User: The target is an SCP2 domain-containing protein from Candidatus Lokiarchaeota archaeon.

Target sequence: MVVELNMKENEKQNLYETFNAVIESIIKEKKGMKKYETLLNDFDARINMGLQISEDYYFWLNLVGKDGEFELSRGRLDECDLEIKAAPEDLMYFSNGENSVLHMVLKKNQFGDRKLRFSKGTTGYNLGLLLKLPKILVLD

Starting nanobody, numbered sequentially along the chain: QVQLVESGGGLVRTGGSLRLSCAASGSTFSLWTVKWYRQAPGLQREWIATISSFGPTKYASSVEGRFTGSRENEETVYLYLNNLEPEDTAVYYCEVRHLLSRERYWGQGTQVTVSS

Here is the predicted structure of the unmutated complex.
Amino acid sequence: MVVELNMKENEKQNLYETFNAVIESIIKEKKGMKKYETLLNDFDARINMGLQISEDYYFWLNLVGKDGEFELSRGRLDECDLEIKAAPEDLMYFSNGENSVLHMVLKKNQFGDRKLRFSKGTTGYNLGLLLKLPKILVLD
Amino acid sequence: QVQLVESGGGLVRTGGSLRLSCAASGSTFSLWTVKWYRQAPGLQREWIATISSFGPTKYASSVEGRFTGSRENEETVYLYLNNLEPEDTAVYYCEVRHLLSRERYWGQGTQVTVSS
Repeated sequence: MVVELNMKENEKQNLYETFNAVIESIIKEKKGMKKYETLLNDFDARINMGLQISEDYYFWLNLVGKDGEFELSRGRLDECDLEIKAAPEDLMYFSNGENSVLHMVLKKNQFGDRKLRFSKGTTGYNLGLLLKLPKILVLD
Repeated sequence: QVQLVESGGGLVRTGGSLRLSCAASGSTFSLWTVKWYRQAPGLQREWIATISSFGPTKYASSVEGRFTGSRENEETVYLYLNNLEPEDTAVYYCEVRHLLSRERYWGQGTQVTVSS
């Protein structure tokens, strides 16, 4: 039995840098595609992303998009428009297209939770944001 | 262009240990997944381990507990082979796959021979 209580600082930084590199690469590629031009330029949202490390411990990131610029930072914002949760491995394979949306919402991770979970942010539930987010975060 | 070099193979007795390495020139492994495979003569290539920067290392049941994968730096991944048995005799290959482009590269392999 492996007990994981907390992450060390170097592990946190490495995980952040890995996700930041992936998200920046996806967004950069999509900025070069005409079909994403309006979506990316008009995206205006703050998204909390809880990376599940154990049953009870999450490492938080936030993605802020505005006026065609996107920034991933460590931390959980007090005010956000959407909150998502996933184990790091599951979210990575979702972003790179190996796990389908259906797989992510129906299957469970190693902790017994669904692989991808959504909740409304402090500004309420935004169905439009739920439909837009995969277009930004998932490789075609 | 990524070029891979596997190394660290050799001849060892049953119960011995080896450290295999997978090194990529001109690239870093932060956006790549590394998988180890092995192939004995006349058999199909067998997956044995998966190493990434964002999840736990995974192992095939045939090697779990005996083999350990680790990422030592951004250009090199190791596979430690312990308690080797004659059935572990094979050419060992690493495959690297870019997370986004899905480009795949294989090395030429490194021979592991375990004597009785």

Expert: All structures here are computed, and every verdict on binding is a prediction drawn from scoring a modeled interface, not a measurement.

User: What does T33E do in the nanobody's CDR1?

Expert: It brings a predicted gain. T33 only grazes the target's Y93, whereas E33 rests against that helix residue and hydrogen-bonds to it. The longer side chain probably puts a good acceptor within reach of the tyrosine hydroxyl. T33E joins the parent sequence, the best design so far.

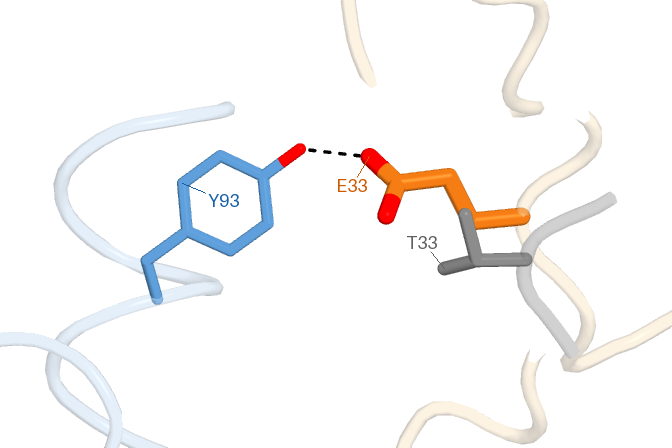
T33E beside the target's Y93, with the old side chain gray, the new one orange and target residues blue. Each close-up shows one of several predicted models, with close polar atoms joined by dashes; the text counts only contacts that most of the models share.

User: How does S53W fare in CDR2?

Expert: This candidate underperforms in silico. S53 hydrogen-bonds to the target's T18, and tryptophan trades that bond for contact with L15, T18, F19, P88, E89 and M92. The pose shifts: the binder's F54 leaves T18, M92 and Y93 for L15 and P88, and its P56 meets the target's Q110. The bulky ring seems to win its contacts at its neighbor's expense, so S53 stays.

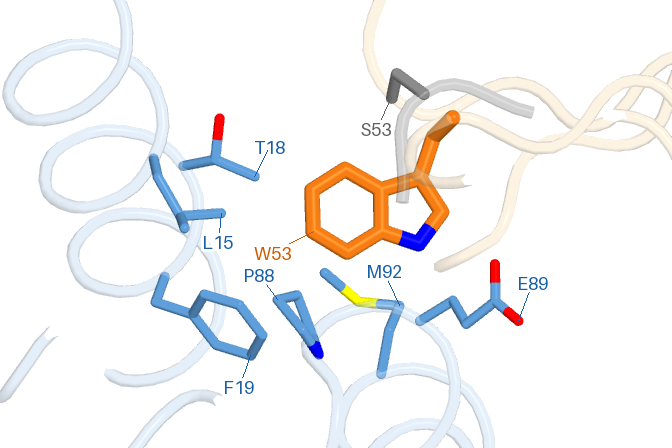
S53W among the target's L15, T18, F19, P88, E89 and M92, with the old binder laid onto the new pose.

User: What about L99A in CDR3?

Expert: The result is a large predicted loss. In the parent sequence, L99 lies against the target's M92 and makes a backbone hydrogen bond to N96. With alanine, the binder cannot be placed reliably. Alanine retains the backbone groups, so the missing hydrophobic side chain is the likely cause.

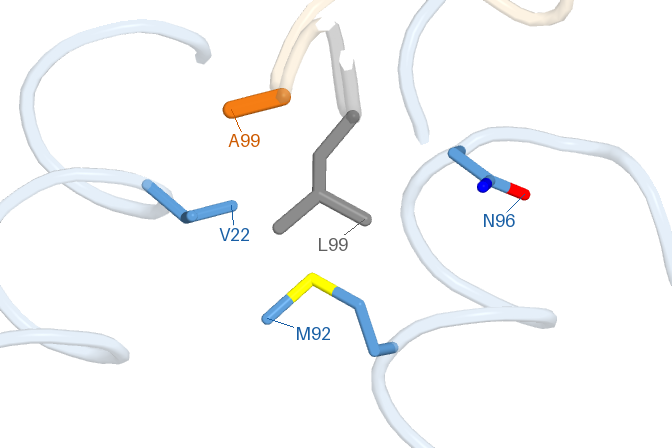
L99A with the target's V22, M92 and N96.

User: And L99Y at the same position?

Expert: Tyrosine is inferior by the score. It keeps the backbone bond to N96 but loses the M92 contact, and the binder's S53 loses its bond to T18. Taken with alanine, this suggests that leucine's branched shape fits beside the methionine better than a methyl group or a flat ring. L99 remains.

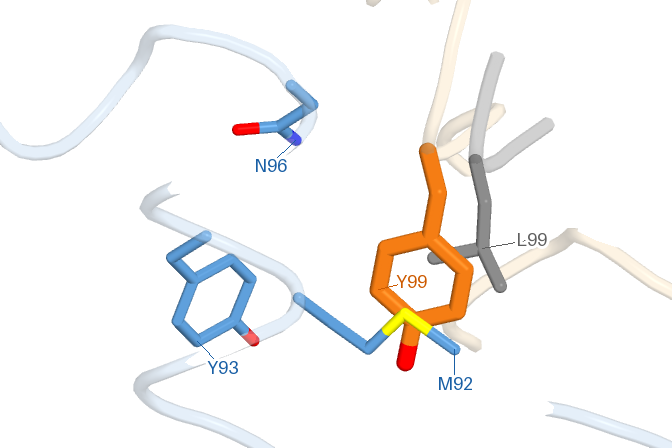
L99Y near the target's M92, Y93 and N96.

User: What happens with R97K, also in CDR3?

Expert: The candidate is about level with the parent sequence in silico. Lysine preserves arginine's salt bridge to E98, in a target loop, and the binder's R102 gains contact with that glutamate. Either positive side chain appears to serve, and the mutation is not carried forward.

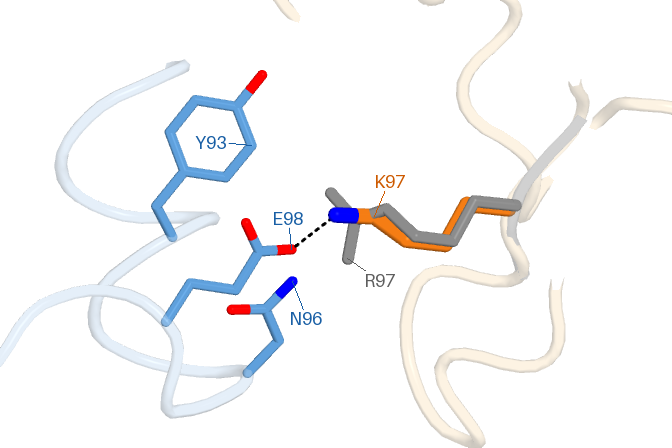
R97K with the target's Y93, N96 and E98.

User: Back in CDR2, how does S53D compare?

Expert: The prediction is essentially unchanged. Serine's hydrogen bond to the target's T18 gives way to faint contact with L15 and T18. That bond may therefore be dispensable at this stage, provided the replacement is small. The parent sequence keeps serine.

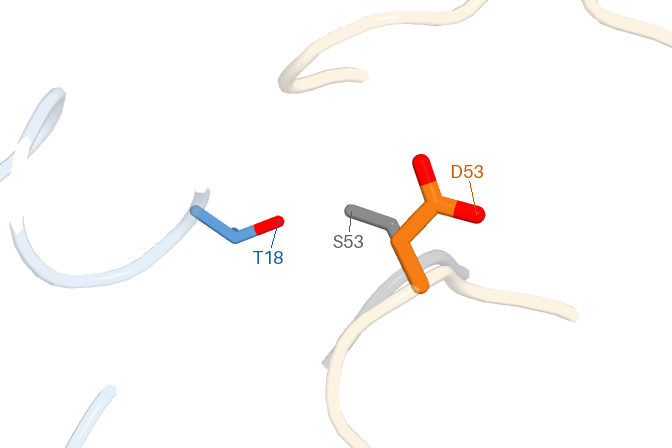
S53D next to the target's T18.

User: F54Y adds a hydroxyl to the neighboring residue. What follows?

Expert: A predicted loss follows. F54 sits against the target's T18, E89, M92 and Y93, bridging two helical stretches, while Y54 contacts only L15. The polar hydroxyl may be hard to accommodate in that largely hydrophobic spot, displacing the ring. The mutation is dropped.

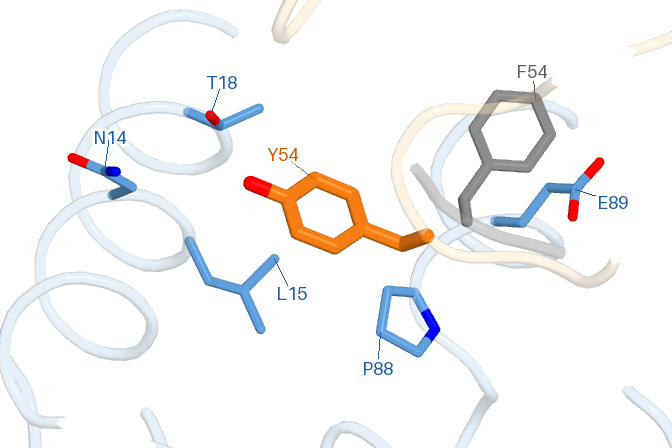
F54Y near the target's N14, L15, T18, P88 and E89, with the old binder laid onto the new pose.

User: What does S30R do in CDR1?

Expert: It outperforms the parent sequence in silico. S30 has no stable partner, but arginine forms a salt bridge with the target's E17, hydrogen-bonds to T18 and to both the side chain and backbone of N14, and lies along E17 and T18. Its length, charge and multiple donors seem well suited to this polar helix face.

The binder's S53 also gains a backbone bond to N14, while its F54 loses contact with T18 and its L100 with V22. The parent sequence now carries T33E and S30R.

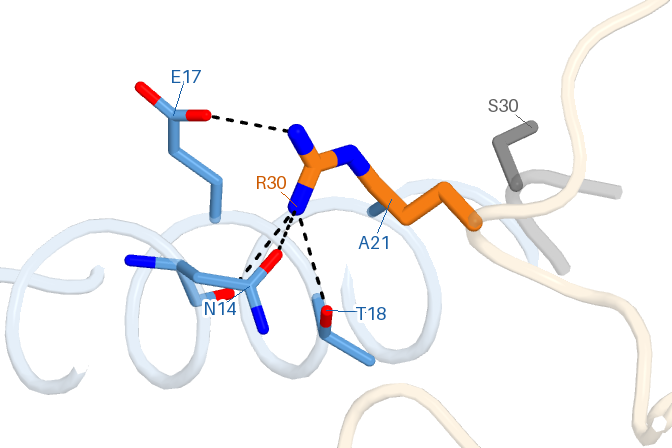
S30R with the target's N14, E17, T18 and A21.

User: How does E33A turn out?

Expert: It is far inferior by the score. Alanine cannot make glutamate's hydrogen bond to the target's Y93, and no dependable binding arrangement emerges. This suggests that E33 helps anchor the nanobody, and it is retained.

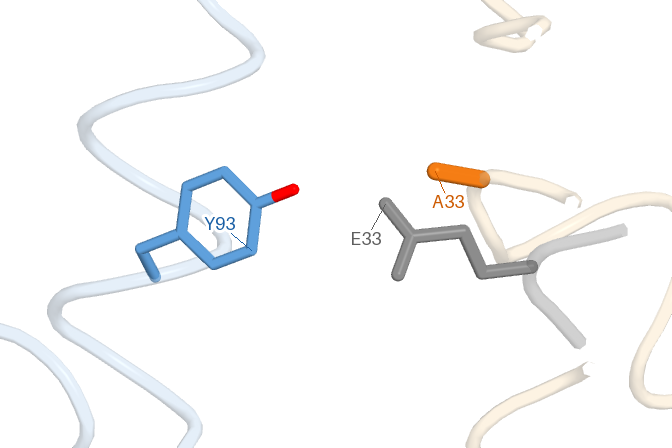
E33A beside the target's Y93.

User: What about F54L in CDR2?

Expert: Leucine underperforms in silico. It keeps phenylalanine's contacts with the target's E89 and M92, but exchanges Y93 for F19. Elsewhere, the binder's L100 regains V22 and its R102 meets E98, without making up the difference. Both tyrosine and leucine lose Y93, so an unsubstituted aromatic ring is probably the better fit. F54 stays.

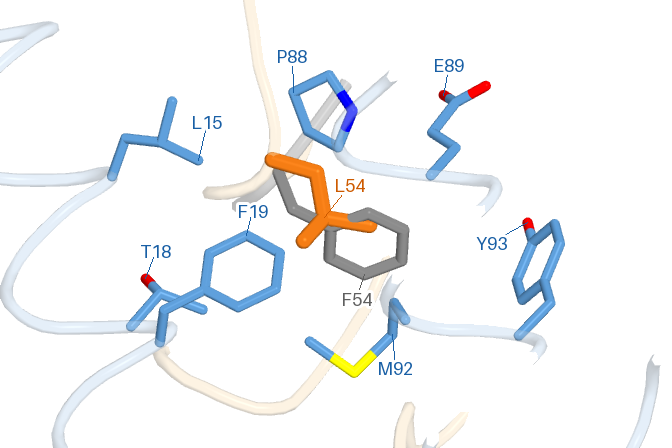
F54L among the target's L15, T18, F19, P88, E89, M92 and Y93.

User: And S53K?

Expert: That mutation gives a large predicted loss. S53 now nestles against the target's T18, hydrogen-bonds to it and makes a backbone bond to N14. With lysine, the modeled placement becomes too uncertain to assign contacts. Since aspartate is tolerated and tryptophan is not, limited room is a plausible reason, though positive charge near the binder's R30 could also contribute.

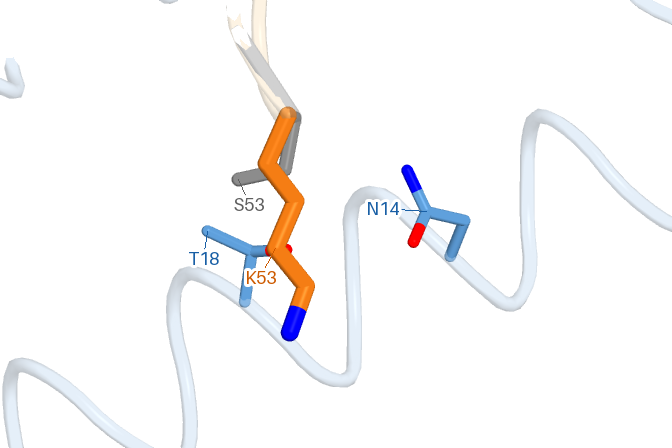
S53K by the target's N14 and T18, with the variant laid onto the earlier design's pose.

User: E33D shortens the acidic side chain. What is the effect?

Expert: The candidate underperforms heavily in silico. Aspartate only brushes the target's Y93, losing the hydrogen bond, and the binder's S53 loses its bond to T18. The charge is the same, so being one methylene shorter probably leaves the carboxylate out of reach.

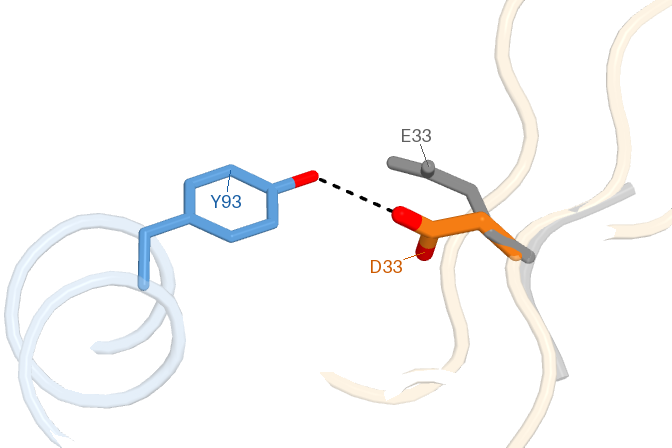
E33D next to the target's Y93.

User: What does E33Q give?

Expert: It gives a predicted loss. Glutamine has glutamate's length and still hydrogen-bonds to the target's Y93, so the contacts alone do not explain the result. A neutral amide may be a weaker acceptor than a charged carboxylate. The parent sequence keeps E33.

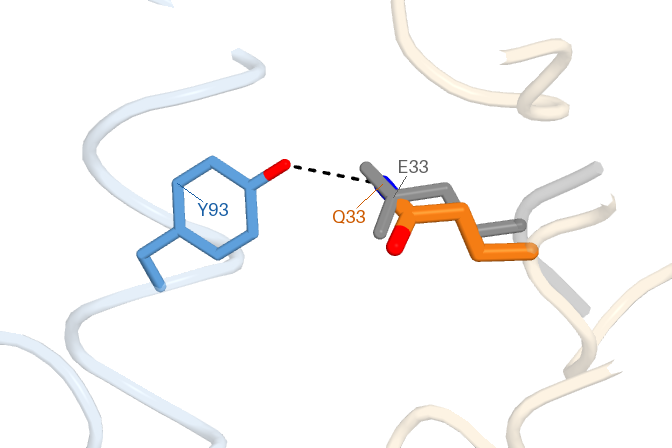
E33Q beside the target's Y93.

User: How does R102K fare in CDR3?

Expert: Lysine is superior by the score. It keeps arginine's hydrogen bond to the backbone of the target's N96 and adds close contact with N96 and E98. Its slimmer tip may settle more easily where the helix gives way to a loop. R102K enters the parent sequence alongside T33E and S30R.

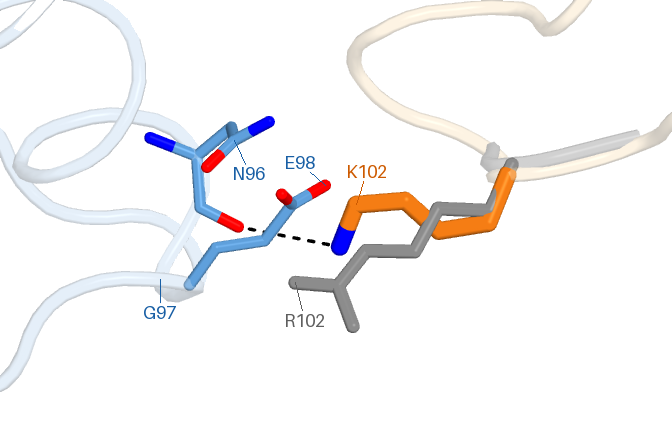
R102K with the target's N96, G97 and E98.

User: What if R30S restores the original serine in this background?

Expert: The reversion underperforms in silico. The salt bridge to the target's E17 and arginine's hydrogen bonds to N14 and T18 disappear, leaving serine just skimming T18. The binder's F54 recovers its T18 contact, but that apparently does not compensate. R30 is kept, having now come out ahead in both backgrounds.

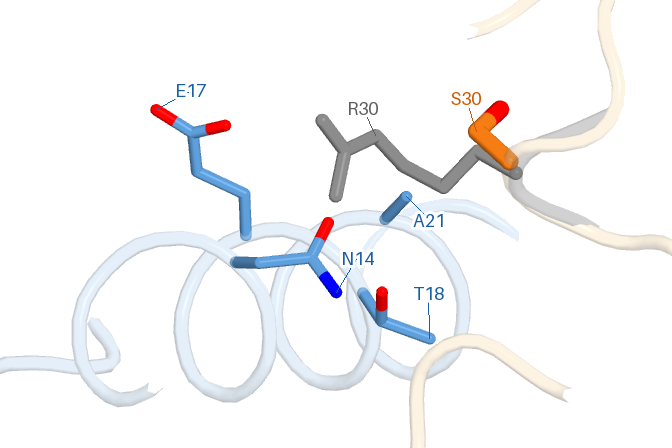
R30S with the target's N14, E17, T18 and A21.

User: And E33Q with K102 in place?

Expert: Here the predicted loss is large. Glutamine again keeps the hydrogen bond to the target's Y93, and the contacts do not reveal why the penalty is greater. Both comparisons point to a preference for the carboxylate, so E33 remains.

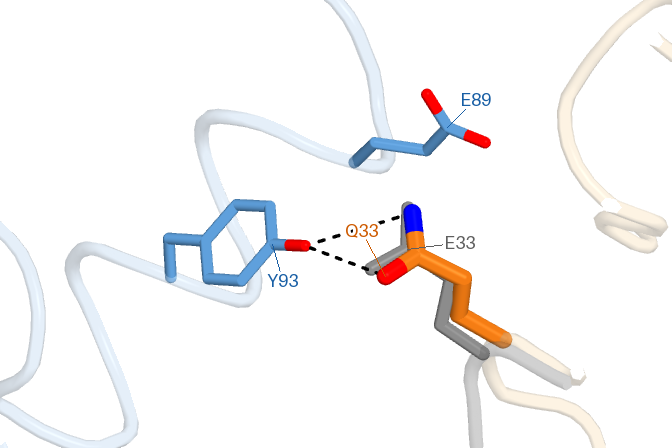
E33Q near the target's E89 and Y93, with the old binder laid onto the new pose.

User: Which design comes out best overall?

Expert: The one combining S30R, T33E and R102K is far superior to the starting nanobody by the score, although its predicted interface is only moderately confident.

Final sequence: QVQLVESGGGLVRTGGSLRLSCAASGSTFRLWEVKWYRQAPGLQREWIATISSFGPTKYASSVEGRFTGSRENEETVYLYLNNLEPEDTAVYYCEVRHLLSKERYWGQGTQVTVSS

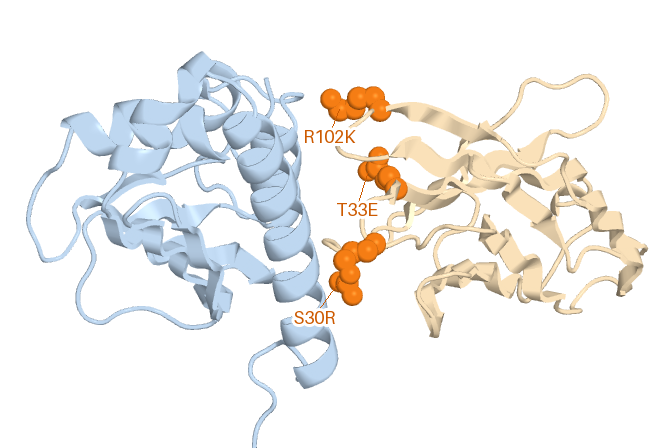
The whole final complex, with the target pale blue, the binder pale orange and side chains that differ from the start as orange spheres.

User: What does this target want from a binder?

Expert: The predictions favor well-fitted hydrophobic side chains flanked by polar ones with enough reach. The binder's F54 covers the target's E89, M92 and Y93, while L99 rests on M92 and bonds through its backbone to N96. Position 33 favors glutamate for the hydrogen bond to Y93, position 30 arginine for N14, E17 and T18, and position 53 a small residue beside T18.

Near the target's E98, either arginine or lysine serves at binder position 97, and lysine is preferred at 102. The binder's K58 pairs with E89, L31 touches A21 and L100 touches L139, but no mutation tests their importance.

The predictions argue against tryptophan or lysine at 53, tyrosine or leucine at 54, alanine or tyrosine at 99, a return to serine at 30, and shortening or neutralizing the glutamate at 33.